A phenylalanine on a short helix is the most distinctive residue of this site, which also takes in neighboring strands and a loop. The target is a CopC domain-containing protein from Caulobacterales, and its partner is a 94-residue minibinder.

Target sequence: MSKILFRAGVGALLAAALVTQASAHAHLVASEPANNAMGAAPKTIALHFSETLMPKFSKIEVSMNGAAVPVKAEIAKDTMTAVPASPFAPGTYQVKWHAVTADSHSVDGTVSFMVH

Starting binder: SELIREVESEDYTLREYEDDEEEDDDGWSYRGLVAFKSSKKDLADRFTDFAVKVIGDRDAIFTETNDDGNILVGIPSTVLEEDFERVVDWLLSQ

The predicted pose of the binder on its target:
Amino acid sequence: MSKILFRAGVGALLAAALVTQASAHAHLVASEPANNAMGAAPKTIALHFSETLMPKFSKIEVSMNGAAVPVKAEIAKDTMTAVPASPFAPGTYQVKWHAVTADSHSVDGTVSFMVH
Amino acid sequence: SELIREVESEDYTLREYEDDEEEDDDGWSYRGLVAFKSSKKDLADRFTDFAVKVIGDRDAIFTETNDDGNILVGIPSTVLEEDFERVVDWLLSQ
Repeated sequence: MSKILFRAGVGALLAAALVTQASAHAHLVASEPANNAMGAAPKTIALHFSETLMPKFSKIEVSMNGAAVPVKAEIAKDTMTAVPASPFAPGTYQVKWHAVTADSHSVDGTVSFMVH
Repeated sequence: SELIREVESEDYTLREYEDDEEEDDDGWSYRGLVAFKSSKKDLADRFTDFAVKVIGDRDAIFTETNDDGNILVGIPSTVLEEDFERVVDWLLSQ
């Protein structure tokens, strides 16, 4: 897009645009490992969201080939973390997450990664 | 789950969700979520009590208060549609 559309109200538009996008919906900002990453086994999975989460309403689960992978999950502020009970073996993993914010938004999604 | 209605007032924000076919379900779905401001604890408590009465199951209604005192009340997707409609109608009439 045109810089002019952005520039014309950068302060106000950026605040309005950010408020419209960020405050309207929580969304996943970053994941470690990144979605579809392939590499060494991570020691921790971390998901970072655009807004603060309600821990009792939010959830993260990890599976490998449909089988649950035990993790210790912690949800605080804008972050979900999952630490596996034992190091991830080689294979393809799915991370399923549900994020709920204090303003009643509920969103969900997945992240996949492969360990070799 | 997909947002199908949003009602905002000075006292609360209600969002209604519907399961979609992709599901997921793992039991994490909410039919409705209501965010009350911290100054509206009395309304949140009355809403919760009414919802429990209509639904007949105290453990089905989830609540959490964040550090700012804002209160979230959740009505799970397992609630009968007729009961959910009664609960929402009560809230909208307040």

Every structure and outcome here comes from a prediction model's assessment of the interface, and none is measured. Each candidate makes substitutions in the incumbent, the best binder so far, and is compared with it.

## Candidate 1: R15Q + D26S + F62L

The binder's strand residue Arg15 hydrogen-bonds to target Ser104, His105 and the Asp103 backbone. Its Phe62 rests on target Phe57, while its Asp26 has no steady partner.

Predicted affinity is about the same, so the incumbent stays. Gln15 still touches target Ser104 and bonds to His105, and Leu62 covers target Lys56 and Phe57. Similar polar and hydrophobic groups apparently suffice.

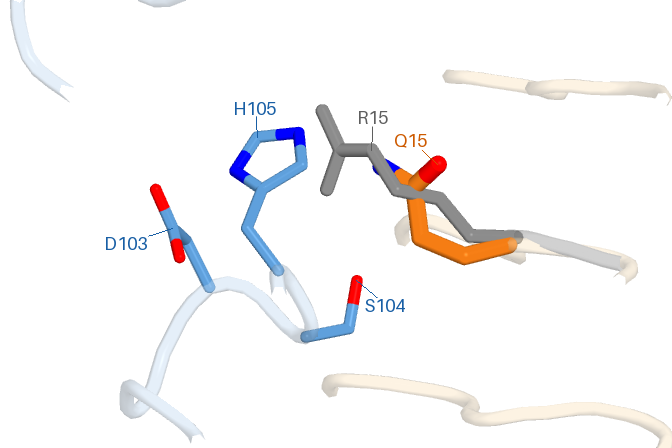
R15Q beside target Asp103, Ser104 and His105, with the old side chain gray, the new one orange and target residues blue. Throughout, dashed lines are the polar contacts of just the one model drawn; the text goes by what most predictions agree on, which may be fewer bonds.

## Candidate 2: R15N + T63R + L72V

Besides Arg15, this changes the binder's Thr63, which grazes target Lys56 and Phe57, and its Leu72, which sits against target Met54, Phe57 and Ser104.

The calculation strongly disfavors it and finds no reliable pose. Shorter side chains at 15 and 72 may fall short of their partners, though no single substitution can be blamed.

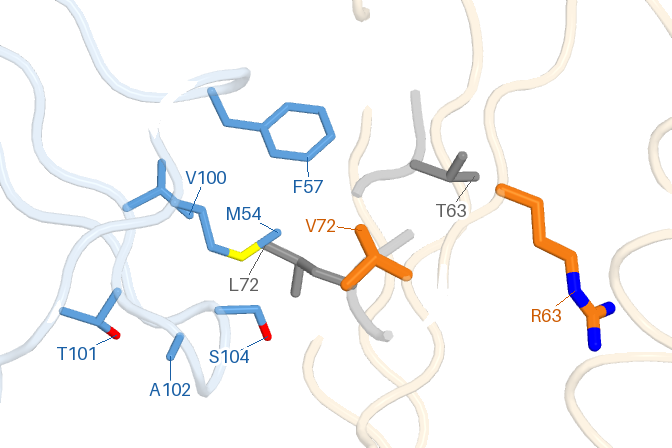
L72V and T63R with target Met54, Phe57 and Ser104.

## Candidate 3: Y17V + D26Y + L33K

The binder's Tyr17 hydrogen-bonds to the backbone of target Ser104 and Ser106, its Leu33 lies against target Phe57 and Ser104, and its Asp26 is free.

This candidate comes out far behind in the prediction, with no dependable placement. Valine lacks tyrosine's reach and hydroxyl, and lysine brings charge to a hydrophobic contact. Either could be costly.

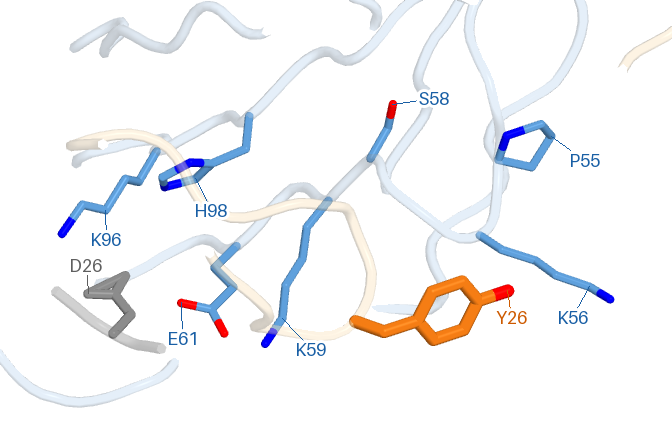
D26Y on the earlier pose, with target Lys59, Glu61 and Lys96.

## Candidate 4: A35S

The binder's Ala35, on a strand, touches Asp103 in the target's loop.

The variant ranks higher and becomes the incumbent. Ser35 keeps that contact and adds a hydrogen bond to the backbone of target Ala102. A small hydroxyl suits exposed loop backbone, which plausibly explains the gain.

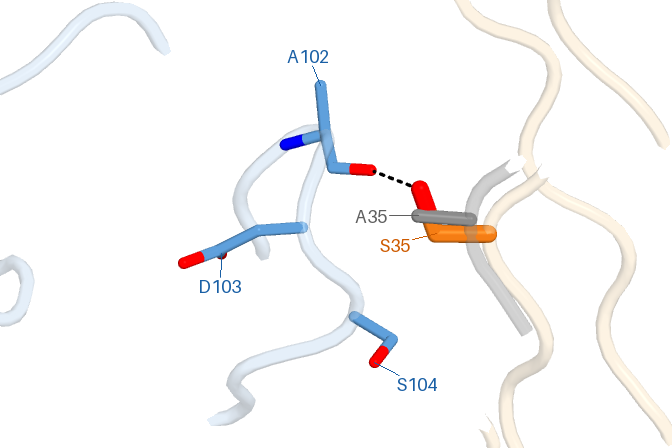
A35S beside target Ala102, Asp103 and Ser104.

## Candidate 5: W28S + T78S + L80A

The binder's loop residue Trp28 spreads across target Lys59, Glu61, Lys96 and His98. Its Thr78 and Leu80 make no lasting contact.

Predicted affinity is much lower, and the pose is uncertain. Losing the tryptophan is the likeliest cause, since serine cannot replace a broad ring lying across long side chains.

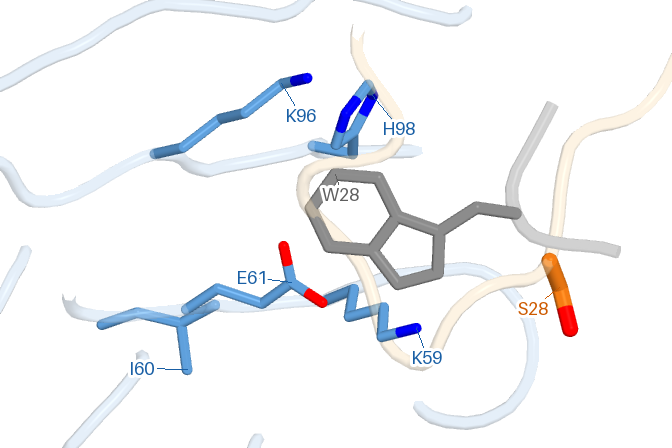
W28S on the earlier pose, with target Lys59, Glu61, Lys96 and His98.

## Candidate 6: R15M + L33N + F62R

The binder's Arg15 bonds to the target's 103–105 stretch, while its Leu33 and Phe62 both touch target Phe57.

By the model, this version is far less likely to bind, and no convincing complex emerges. Removing hydrogen-bonding groups at 15 while making the phenylalanine's surroundings more polar may mismatch both patches.

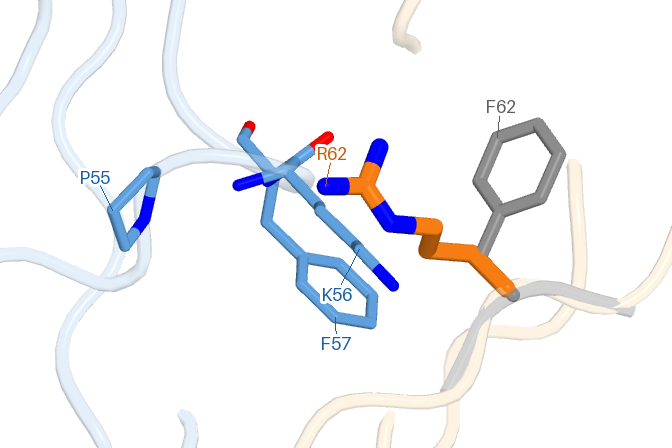
F62R on the earlier pose, with target Lys56 and Phe57.

## Candidate 7: D26T + Y30M + V34I

The binder's Tyr30 leans on target Phe57 from a loop. Its Asp26 and Val34 only brush target Lys59 and Ser104, respectively.

The candidate ranks far lower. Met30 still meets target Phe57, but the binder's Ser35 loses its contacts and its Tyr17 loses the bond to target Ser104. New contacts elsewhere apparently fail to compensate, and an aromatic ring may fit position 30 better.

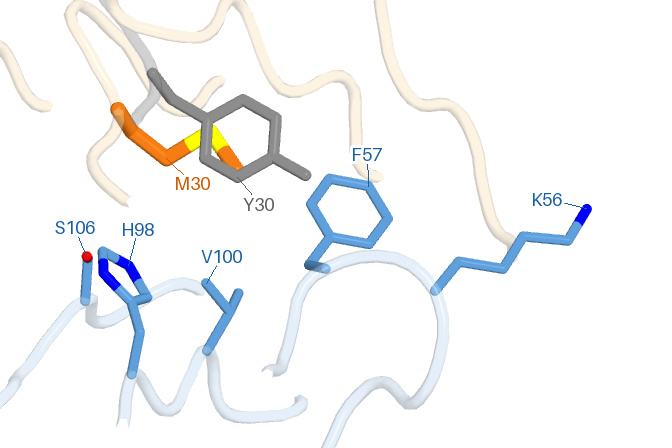
Y30M with target Phe57, His98 and Val100.

## Candidate 8: L33I

The binder's Leu33 lies on a strand, against target Phe57 and Ser104.

Its isomer is disfavored by the calculation. Ile33 keeps both partners and adds target Val100, and the binder's Tyr30 gains a bond to the target Phe57 backbone. These contacts do not explain the drop, though branching nearer the backbone may fit less comfortably.

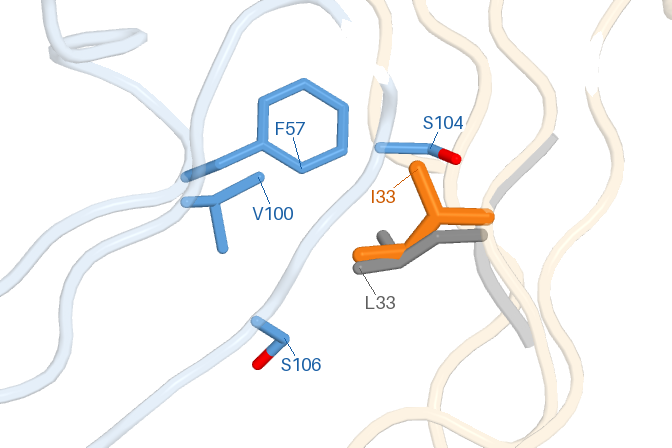
L33I with target Phe57, Val100 and Ser104.

## Candidate 9: S35M

The binder's Ser35 bonds to the target Ala102 backbone and touches Asp103.

The prediction is essentially level, and serine stays. Met35 trades the bond for contact with target Ser104, and the pose shifts, bringing the binder's Tyr30 and Leu33 onto target Val100. Extra packing may offset the lost bond.

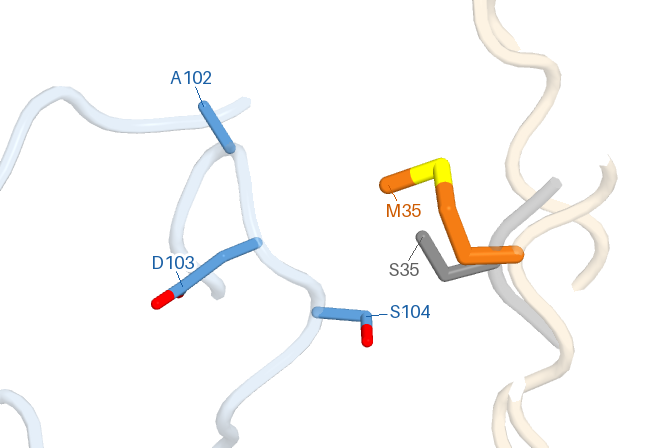
S35M beside target Ala102, Asp103 and Ser104.

## Candidate 10: N66V

The binder's strand residue Asn66 rests against target Met54.

This lone substitution comes out far behind in the prediction and leaves no trustworthy pose. Valine might seem a natural partner for methionine, and the contacts do not explain the loss. Asparagine's shape or polarity may matter.

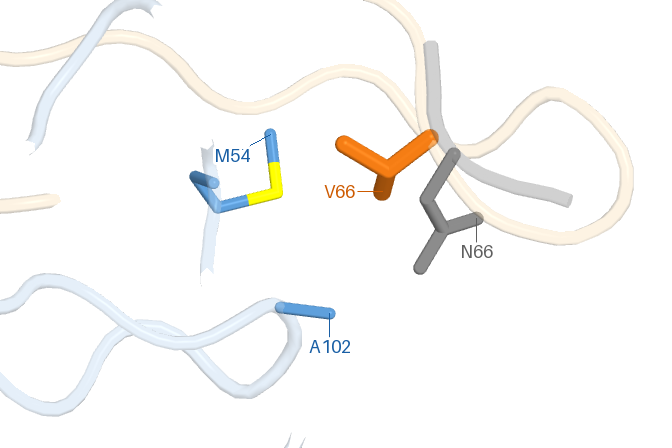
N66V with target Met54 and Ala102.

## Candidate 11: D26R + F62K + L80P

The binder's Phe62 touches target Phe57, its Asp26 skims target Lys59, and its Leu80 has no steady partner.

The calculation favors this trio, and all three substitutions carry forward. Lys62 lies along target Lys56 and Phe57 and bonds to the Lys56 backbone, as suits a hydrocarbon stem with a polar tip. Arg26 and Pro80 make no steady contact, but could still contribute.

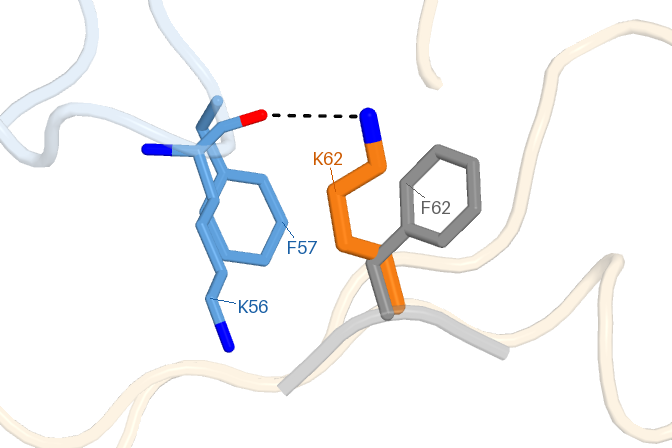
F62K with target Lys56 and Phe57.

## Candidate 12: R15A

The binder's Arg15 hydrogen-bonds to target Asp103, Ser104 and His105.

With alanine, predicted affinity is far lower and the binder finds no settled position. This isolates the importance of position 15. Since glutamine was tolerated in candidate 1, reach and hydrogen bonding probably matter more than charge.

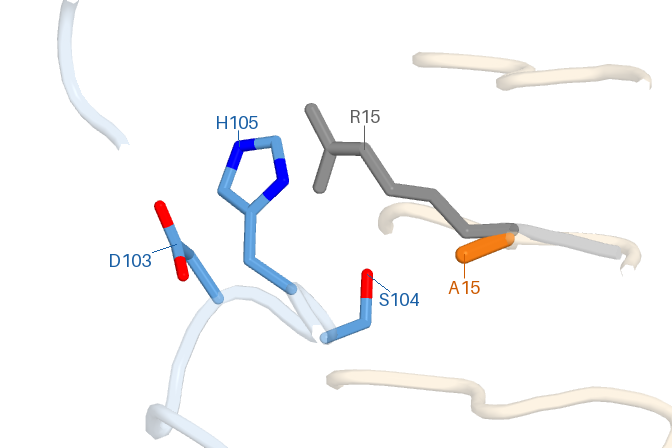
R15A on the earlier pose, with target Asp103, Ser104 and His105.

## Candidate 13: K62V

The binder's Lys62 touches target Lys56 and Phe57 and bonds to the Lys56 backbone.

The ranking hardly moves, so lysine remains. Val62 keeps the packing without the bond. The backbone of the binder's Thr63 now bonds to target Lys56, while its Tyr17 loses its hydrogen bonds. The lysine's tip therefore looks dispensable.

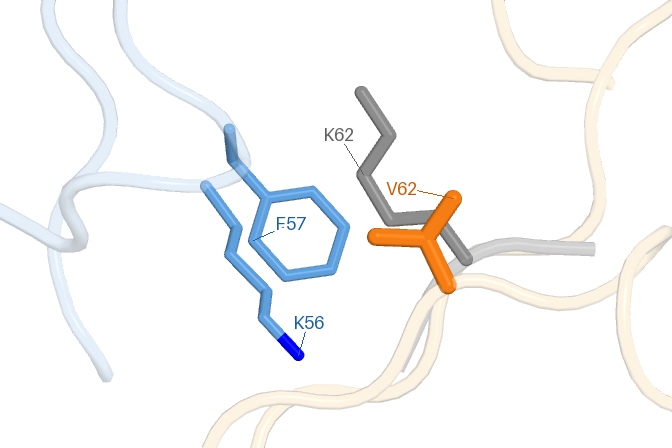
K62V with target Lys56 and Phe57.

## Candidate 14: S1G + K62Y + L72I

The backbone of the binder's Ser1 bonds to target Asp108. Its Lys62 and Leu72 both touch target Phe57, with Leu72 also reaching target Met54 and Ser104.

The model rates this much less likely to bind and cannot place it with confidence. Position 62 has already held an aromatic ring, so suspicion leans toward the reshaped side chain at 72, without proof.

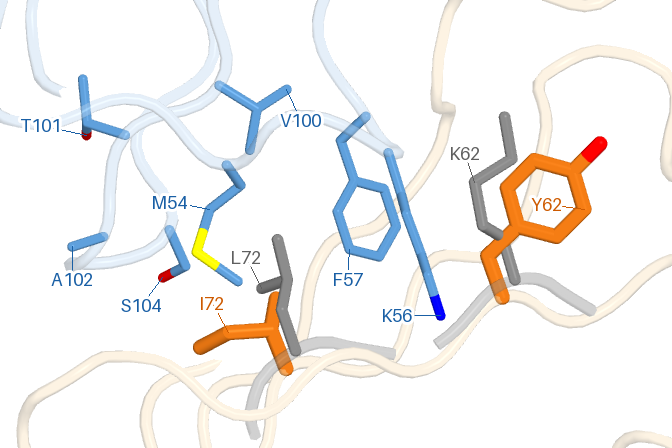
L72I and K62Y with target Met54, Lys56 and Phe57.

## Candidate 15: S29R + Y30W + N70R

The binder's Ser29 has no steady partner, its Tyr30 leans on target Phe57, and its Asn70 grazes target Ala102.

The set comes out ahead in the prediction and becomes the incumbent. Arg29 lies on target His98 and forms a salt bridge with Asp108, despite the like charge of nearby Lys96. Trp30 both packs against target Phe57 and bonds to its backbone, and the binder's Leu33 reaches target Val100. Arg70 stays marginal, so the two loop substitutions probably account for the gain.

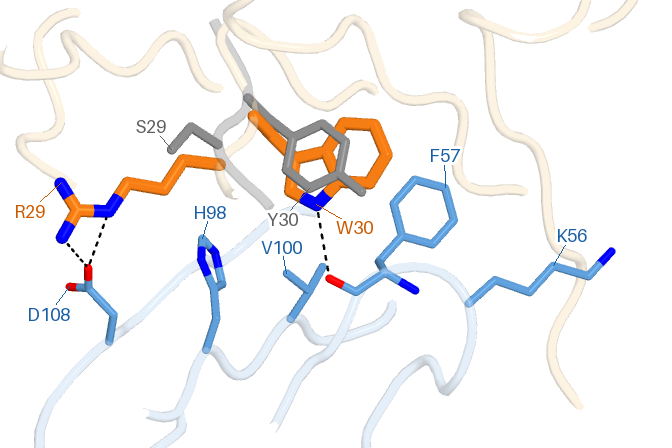
Y30W and S29R with target Phe57, His98 and Asp108.

## Candidate 16: R29W + E64R + L72S

The binder's Arg29 pairs with target Asp108. Its Glu64 and Leu72 both cover target Met54 and Phe57, and Glu64 also bonds to the target Lys56 backbone.

The result is heavily disfavored by the calculation, with no credible pose. The salt bridge is no longer possible, arginine at 64 may repel target Lys56, and serine at 72 removes hydrophobic bulk.

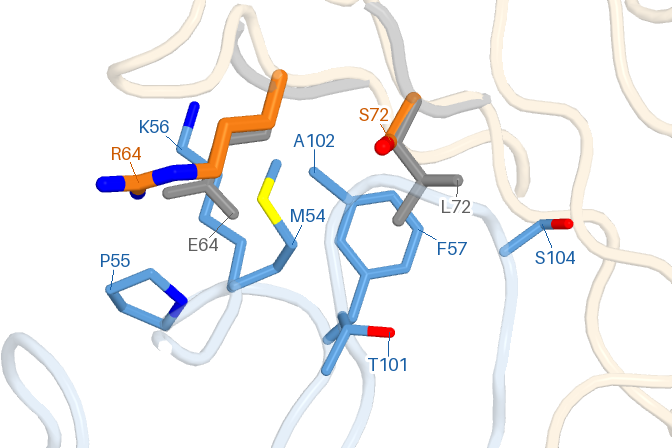
L72S and E64R on the earlier pose, with target Met54, Lys56 and Phe57.

## Candidate 17: T65V

The binder's strand residue Thr65 makes only glancing contact with target Met54.

Predicted affinity is virtually unchanged, and threonine is kept. Val65 is just as peripheral, so swapping a hydroxyl for a methyl probably matters little here.

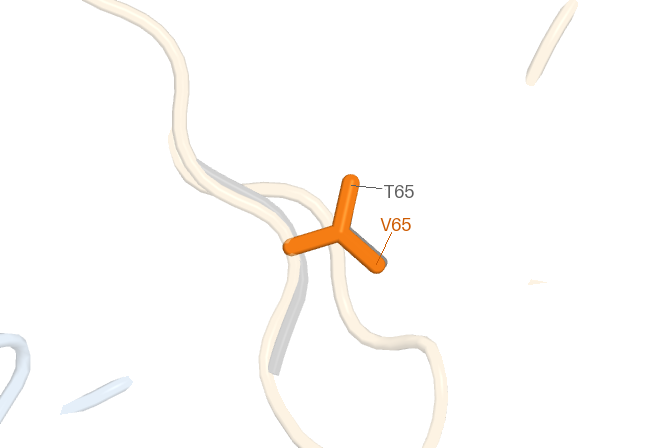
T65V, with no target residue close enough to be drawn.

## Candidate 18: R15E + E64M + N66K

The binder's Arg15 bonds to target Asp103 and Ser104, its Glu64 bonds to the target Lys56 backbone, and its Asn66 touches target Met54 and Ala102.

This candidate ranks far lower and has no well-defined pose. Glutamate at 15 may be repelled by target Asp103, methionine cannot replace the carboxylate at 64, and position 66 has already proved sensitive.

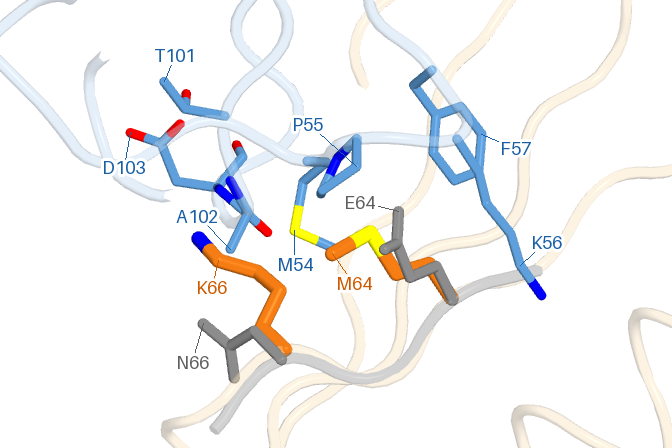
E64M and N66K on the earlier pose, with target Met54, Lys56 and Ala102.

## Candidate 19: R29W + K62P + V73P

The binder's Arg29 engages target His98 and Asp108. Its Lys62 now packs only on target Phe57, which its Val73 just brushes.

Predicted affinity is lower, so the incumbent stands. Trp29 has no salt bridge and scarcely reaches target His98. The prolines keep the old contacts but may strain their strands. A pose survives with Trp29, suggesting that candidate 16's collapse involved position 64 or 72.

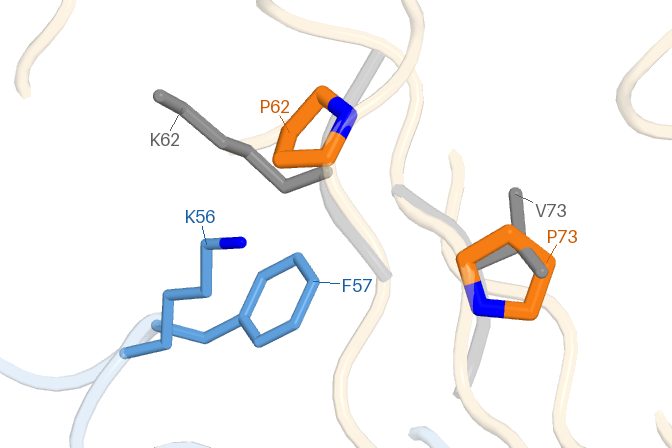
K62P and V73P with target Lys56 and Phe57.

## What this target wants

The best design is candidate 15, carrying D26R + S29R + Y30W + A35S + F62K + N70R + L80P. It ranks far higher than the start, with a confidently predicted interface.

Final binder: SELIREVESEDYTLREYEDDEEEDDRGWRWRGLVSFKSSKKDLADRFTDFAVKVIGDRDAIKTETNDDGRILVGIPSTVPEEDFERVVDWLLSQ

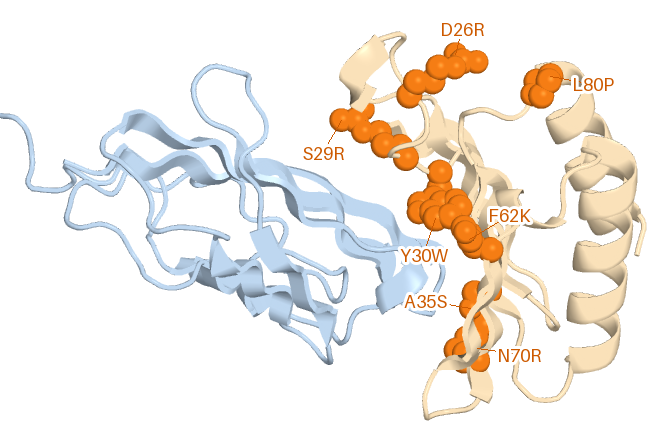
The final complex, with the target pale blue, the binder pale orange and side chains that differ from the start as orange spheres.

Around target Met54 and Phe57, the predictions favor leucine at binder positions 33 and 72, tryptophan at 30, glutamate at 64 and asparagine at 66. Binder position 62 is more forgiving, accepting lysine, valine, leucine or phenylalanine.

Along target residues 102–106, they favor hydrogen-bonding side chains: a long one at binder position 15, tyrosine at 17 and serine at 35, where methionine does about as well. Over the target's strands, the preferred binder has Trp28 lying flat and Arg29 reaching target Asp108.

The clearest things to avoid in the binder, each tested alone, are alanine at 15, valine at 66 and isoleucine at 33. Shrinking its Trp28 or Leu72, reversing the charge at 64 and putting proline in its strands also look unfavorable in the predictions, though that evidence comes only from combined substitutions.